# A nanobody against a DUF3850 protein from Rosenbergiella

The target was a DUF3850 domain-containing protein from Rosenbergiella. The binder, a nanobody, covered a surface made of the target's N-terminal segment, neighbouring strands and a helix near the C-terminus. All structures and binding effects described here were computed, and none was measured.

Target sequence: MAVIHELKINPEYFVEVKDGRKKAELRKADREFLRGDYLLLREWNGYRFDRQLPVKVTHILPVRDFIPGGDDWVIMSFRMVTLDDISEIISAKVNDAGESL

Starting nanobody: EVQLQASGGGFVQPGGSLRLSCAASGAIRNPFFHGWFRQAPGKEREFVSAITTGGGGFHYYADSVKGRFTISRDNSKNTVYLQMNSLRAEDTATYYCAWVGGDSRGRLFVYWGQGTQVTVSS

A model of the two together, with the target as the first chain:
Amino acid sequence: MAVIHELKINPEYFVEVKDGRKKAELRKADREFLRGDYLLLREWNGYRFDRQLPVKVTHILPVRDFIPGGDDWVIMSFRMVTLDDISEIISAKVNDAGESL
Amino acid sequence: EVQLQASGGGFVQPGGSLRLSCAASGAIRNPFFHGWFRQAPGKEREFVSAITTGGGGFHYYADSVKGRFTISRDNSKNTVYLQMNSLRAEDTATYYCAWVGGDSRGRLFVYWGQGTQVTVSS
């Protein structure tokens, strides 16, 4: 099952993601990021969260393979969540939720 | 532990309008989407619409409802709305709201509300 990772993002970069110009994040891998996971990018204005935006991780590039000192860093490529992604998530859980609740 | 209460269904003539509401309460984690599904008798439950949580997000619609339905959210009330215009007989169904978020380990999980009946008939 895919995991949702909440990440803070600067408002300037949030706008770039929202407008489709920014499609990657460089992050310290302090947890396991996997292809197919989701990032919930939360816009942080210095004292509170404002907007948020979901993206799906499509690729993980370990920085260590290219830059000395990059052992703890990854570049995550991502795309906007699509209608198909949402439909698949919700349709898959209908069978599970129908009995548990 | 998220609980969802859907309301606003009813009987309406073709071409009419209804507005559905879905209020979320309880332990909300990693809010991702609120969405609507519907199920007509003898058919599979199908996706209708979804909206990202938080401000500035995206709206998603099934092709069958684009241009007629509008999803919106009041973040202060944790409530999502579905404005349904130009209703057709084919829109007749029980409408279910869903909340998509993370469980205690951050994995995707879907919570369902009780259905509200929408009936479109001459």

Residues are numbered sequentially along each chain, without an antibody numbering scheme. Every swap was made in the binder, on the best design so far.

## The strand face around target Ile4

In the Asn30→Gln/Gly101→Ala mutant, the predicted hold on the target was about unchanged. Asn30 in CDR1 had touched target Ile4 and hydrogen-bonded to Glu6, whereas the longer glutamine bonded to target Gln52. Ala101 in CDR3 made no steady contact. One polar partner had perhaps replaced another, and the starting design stayed.

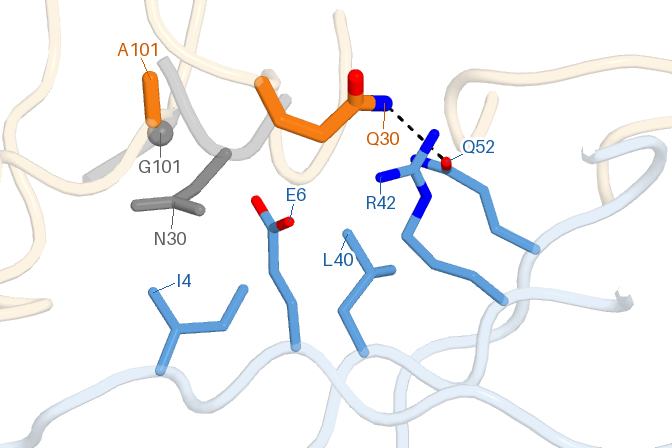
Asn30→Gln/Gly101→Ala near target Ile4, Glu6 and Gln52, with old side chains gray, new ones orange and target residues blue. The close-ups each come from a single predicted structure, whose polar contacts are dashed; the description keeps to bonds found in a majority of the models.

With Phe32→Gln in place, the target was predicted to be engaged far worse. This CDR1 ring had rested against target Ile4, Tyr38, Leu40 and Pro54, and the mutant could not be placed reliably on the target. A polar amide was probably a poor cover for so hydrophobic a patch. Phe32 was retained.

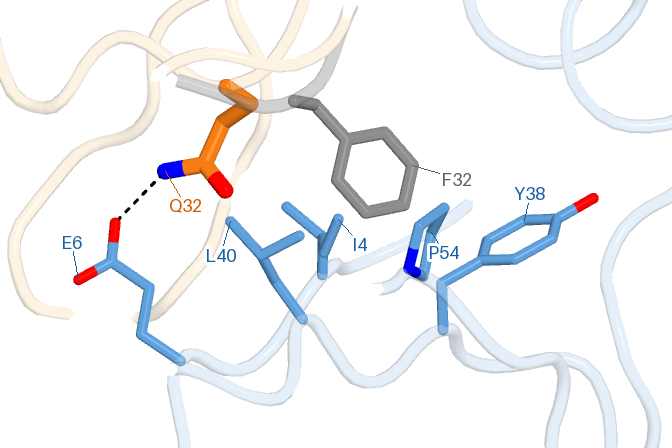
Phe32→Gln with target Ile4, Glu6, Tyr38, Leu40 and Pro54.

Gly102→Tyr seemed to help modelled binding. The CDR3 glycine had only grazed target Ile4, but tyrosine lay against Ile4, Glu6 and Leu40 and hydrogen-bonded to Glu6. A ring with a hydroxyl likely suited this border between nonpolar and acidic surface. The swap was carried forward.

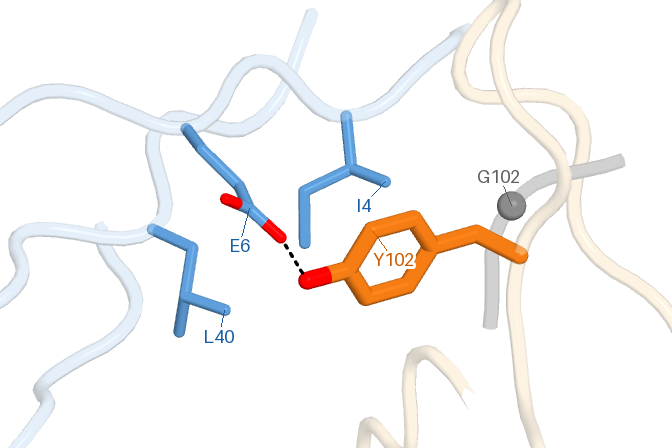
Gly102→Tyr with target Ile4, Glu6 and Leu40.

## The helix and its flanks

Following Val110→Asn, the target was expected to be bound better than by the best design so far. The CDR3 valine had leaned on target Ile90 and Lys93. In a shifted pose, asparagine hydrogen-bonded to the backbone of Ile90 and Ala92. Helix ends expose unpaired carbonyls, which the amide plausibly satisfied. Asn110 was kept.

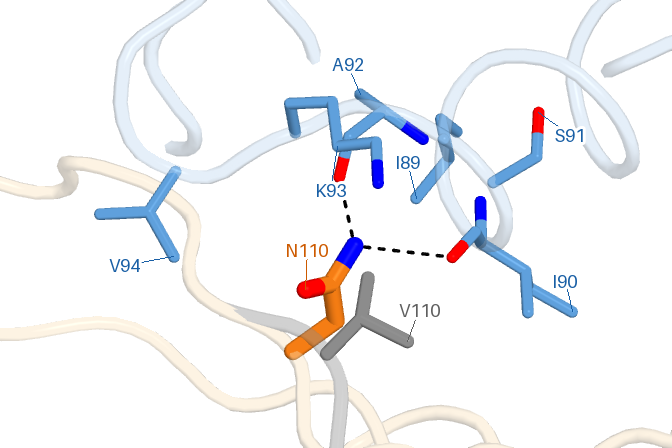
Val110→Asn beside the target stretch from Ile89 to Val94.

Phe33→Ala/Phe58→Leu/Leu108→Pro strengthened predicted binding, and all were adopted. In CDR1, Phe33 had touched target Pro54, Ile86 and Ile89, while alanine met Ile86 and Ile90. In CDR2, Phe58 had spread over target Phe14, Lys18 and Arg51 to Leu53, while leucine met Leu53 and Met80. Position 108 in CDR3 traded target Ile4 for Met1 and kept Ile89.

The pose shifted, and binder Phe32 regained target Tyr38 and Pro54, contacts that had lapsed along the way. Smaller side chains may have let the surfaces settle together, though no single swap could be credited.

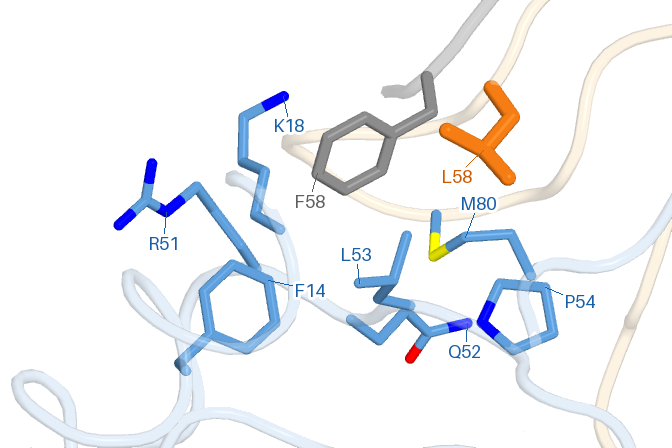
Phe58→Leu with target Phe14, Lys18, Arg51 to Pro54 and Met80.

## Loop edges and the helix face

As a variant of the best design so far, Pro31→Val/Gly57→Ala was a stronger predicted binder and took its place. The old residues, in CDR1 and CDR2, had just brushed target Gln52, and neither replacement made steady contact. Binder Leu58 gained target Pro54 while Pro108 lost Ile89. These contacts did not explain the gain.

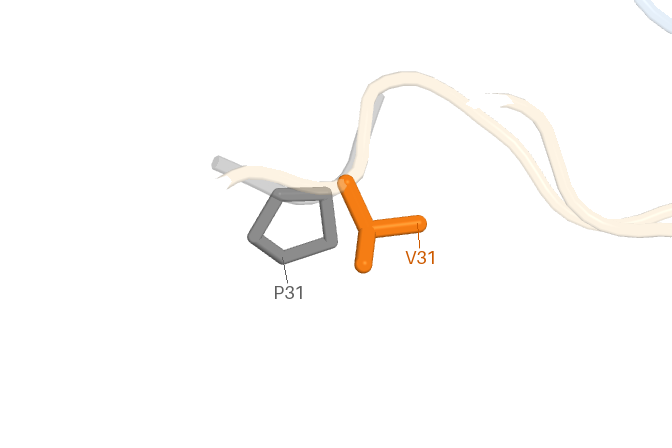
Pro31→Val, with no target residue near enough to be drawn.

The Arg105→Tyr mutant's computed hold was about the same. Both side chains at this CDR3 position only skimmed target Val3, so their chemistry probably mattered little. Arg105 stayed.

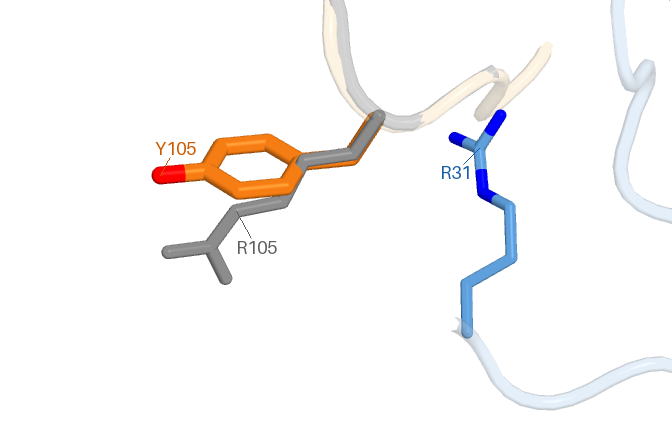
Arg105→Tyr with target Arg31.

With Val100→Trp, modelled engagement was far worse, and the swap was dropped. Like the CDR3 valine, tryptophan touched target Ile89 and Ile90. However, binder Ala33 lost Ile86 and Ile90, and Phe32 lost target Tyr38. The bulky indole probably held its neighbours away from the target.

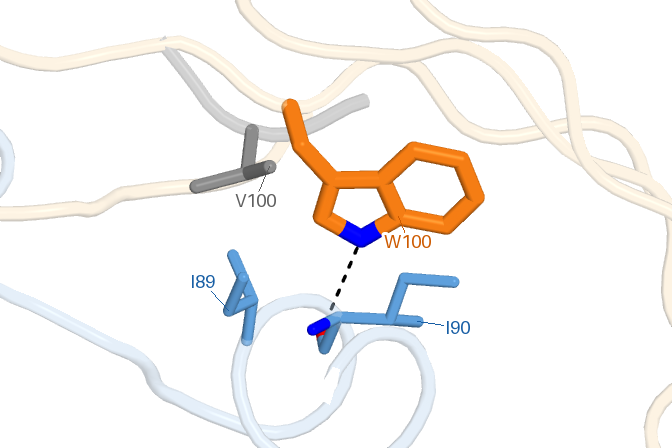
Val100→Trp against target Ile89 and Ile90.

Arg107→Ile seemed not to matter for predicted binding. The CDR3 arginine had rested on target Met1, whereas isoleucine merely grazed Met1 and Val3. That contact at the chain's tip was apparently worth little, and the swap was not kept.

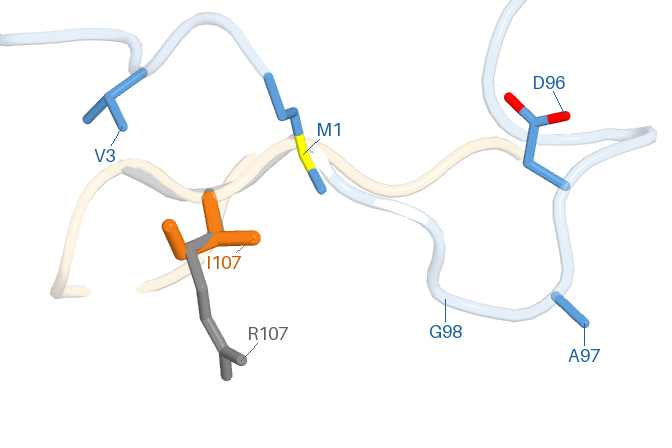
Arg107→Ile with target Met1, Val3 and Asp96 to Gly98.

## The strand edge at target Gln52 and its surroundings

After Ala33→Val/His34→Met/Thr53→Gly, the target was expected to be bound worse. Val33 kept target Ile86 and Ile90, and Met34 lost histidine's faint touch on Ile90. In CDR2, Gly53 kept the backbone hydrogen bond to target Gln52 but lacked threonine's side-chain bond. Binder Phe47 and Ala50 also lost target Ile86. Either a looser helix contact or the missing hydroxyl could have contributed, and the mutant was set aside.

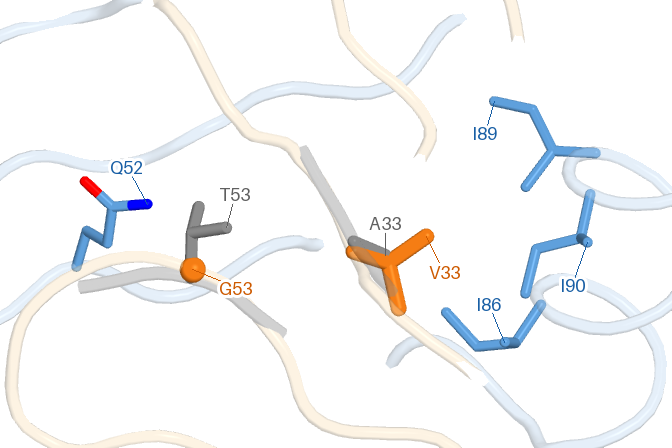
Ala33→Val and Thr53→Gly with target Gln52, Ile86, Ile89 and Ile90.

Gly54→Arg/Gly106→Thr weakened computed binding and was discarded. Gly54 in CDR2 had hardly touched target Gln52. Arginine lay against it but also against target Arg42, bringing positive charges together. In CDR3, Thr106 lost glycine's backbone-to-backbone hydrogen bond with target Ile4. Repulsion and lost pairing were both plausible causes.

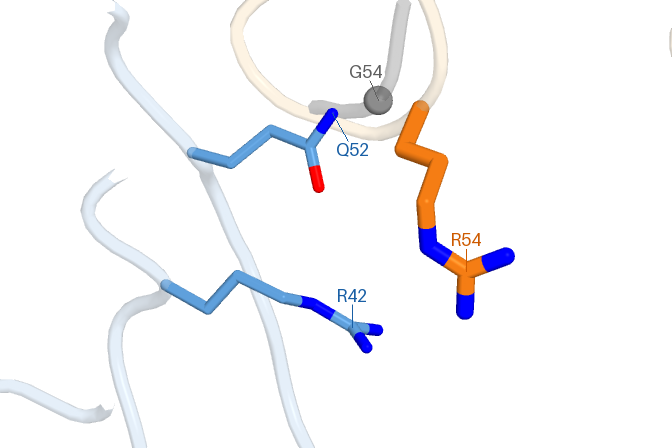
Gly54→Arg with target Arg42 and Gln52.

Ala33→Pro/Gly106→Phe/Asn110→Tyr made a far weaker predicted binder, with no dependable pose, and was not taken up. The original residues had supplied contact with target Ile86 and Ile90, backbone pairing with Ile4, and hydrogen bonds to the helix end, respectively. Proline's rigidity or the bulk of either ring might have disrupted these.

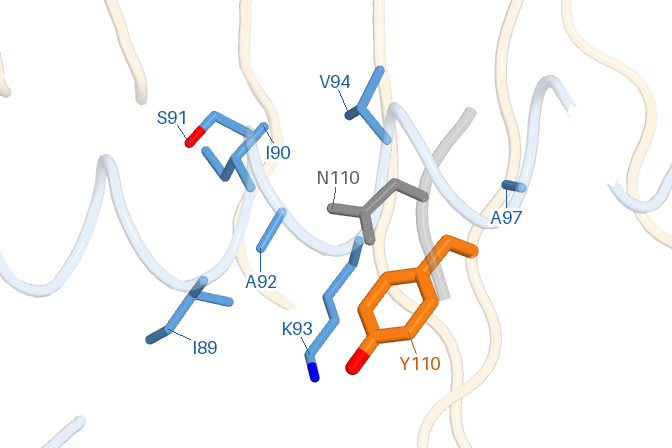
Asn110→Tyr with target Ile89 to Val94 and Ala97.

In the Thr52→Ile/Gly54→Gln/Arg107→Asn mutant, the predicted hold was far weaker. Ile52 in CDR2 kept threonine's contact with target Pro54 and added Ile86, but the pose shifted and binder Ala33, Phe47 and Ala50 all lost Ile86. Gln54 stayed at the fringe of target Gln52, and Asn107 let go of Met1. Isoleucine may have displaced its neighbours, although it was never tried alone. None of these swaps was kept.

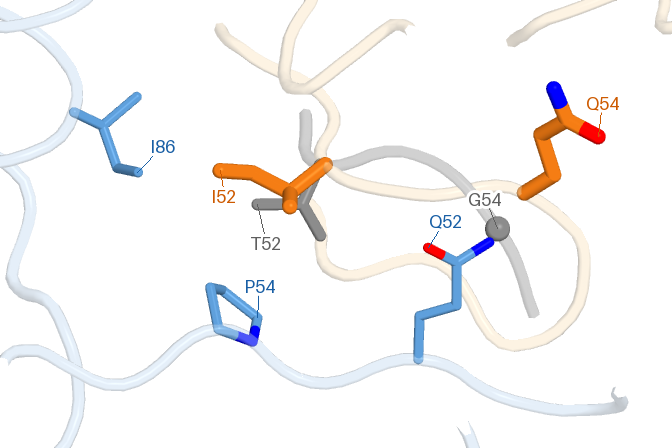
Thr52→Ile and Gly54→Gln with target Gln52, Pro54 and Ile86.

With Gly55→Arg in CDR2, the target was engaged about equally well in the prediction. Arginine preserved the backbone pairing with target Gln52 and formed a salt bridge with Asp50. It also approached the positive target Arg51, and binder Thr53 lost its hydrogen bonds to Gln52. Gains and losses may have cancelled, and Gly55 remained.

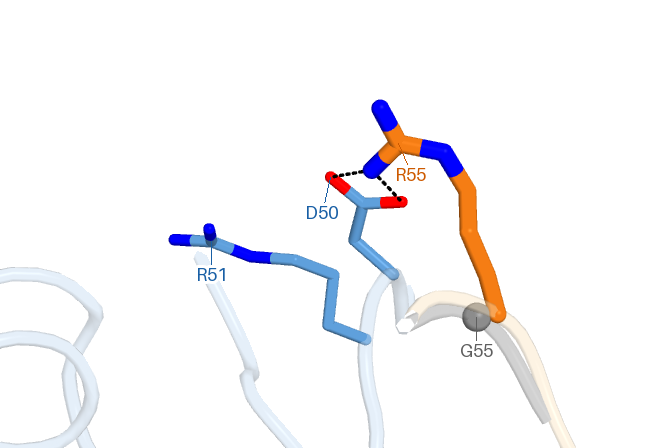
Gly55→Arg with target Asp50 and Arg51.

Leu58→Val appeared to make little difference to modelled binding. Leucine had covered target Leu53 and Pro54, while the shorter valine scarcely reached Leu53. This contact was apparently dispensable, though Leu58 stayed.

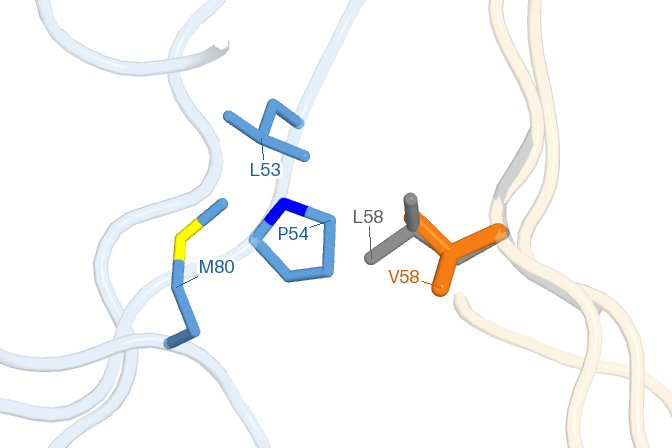
Leu58→Val with target Leu53, Pro54 and Met80.

Following Gly54→Asn, binding was predicted to be worse, so glycine was retained. Asparagine added contact and a hydrogen bond with target Gln52, while binder Thr53 lost its backbone bond to that residue. The same loss had been tolerated with Arg55, so it was an incomplete explanation. Every mutant replacing Gly54 fared worse, suggesting that the loop benefited from glycine's backbone freedom.

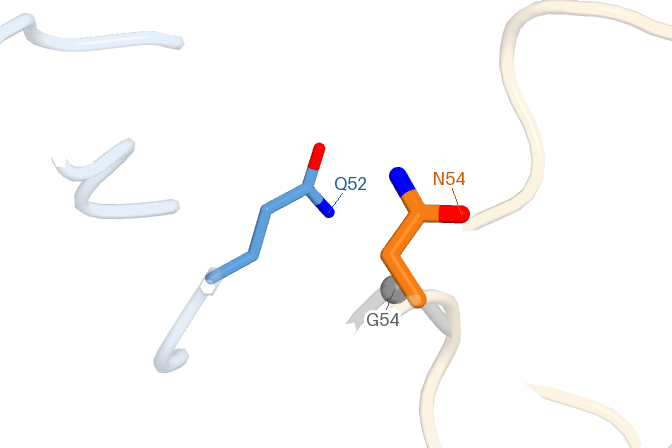
Gly54→Asn with target Gln52.

## The whole interface

The best design overall carried Pro31→Val/Phe33→Ala/Gly57→Ala/Phe58→Leu/Gly102→Tyr/Leu108→Pro/Val110→Asn. It was predicted to bind far better than the starting nanobody, with a confidently modelled interface.

Final nanobody: EVQLQASGGGFVQPGGSLRLSCAASGAIRNVFAHGWFRQAPGKEREFVSAITTGGGALHYYADSVKGRFTISRDNSKNTVYLQMNSLRAEDTATYYCAWVGYDSRGRPFNYWGQGTQVTVSS

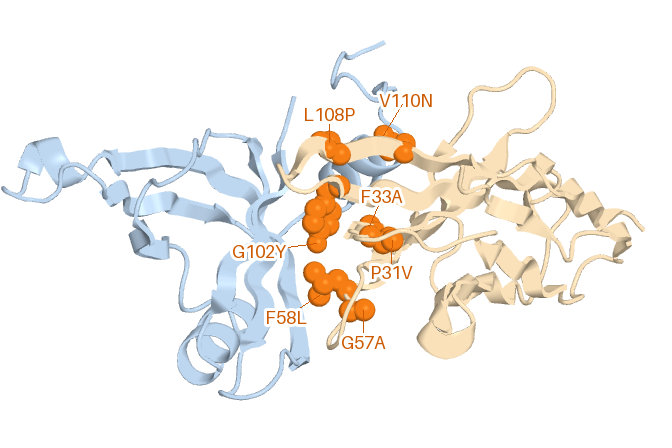
The final complex, with the target pale blue, the binder pale orange and side chains that differ from the start as orange spheres.

On the strand face, the predictions favored aromatic side chains: binder Phe32 over target Ile4, Tyr38, Leu40 and Pro54, and Tyr102 reaching target Glu6. Against the helix at target Ile86, Ile89 and Ile90, they favored compact residues such as binder Ala33 and Val100, with Asn110 bonding to the backbone at the helix end. Framework Phe37, Phe47, Tyr60 and Trp112 also lined this helix but were never varied.

The favored design paired its backbone with target Gln52 through binder Thr53 and Gly55, and with target Ile4 through Gly106. Binder positions 55, 58, 105 and 107 tolerated the single swaps tried. The predictions argued against a polar residue at binder position 32, bulk at 100 and replacing Gly54, and less directly against swaps that pulled the binder off target Ile86.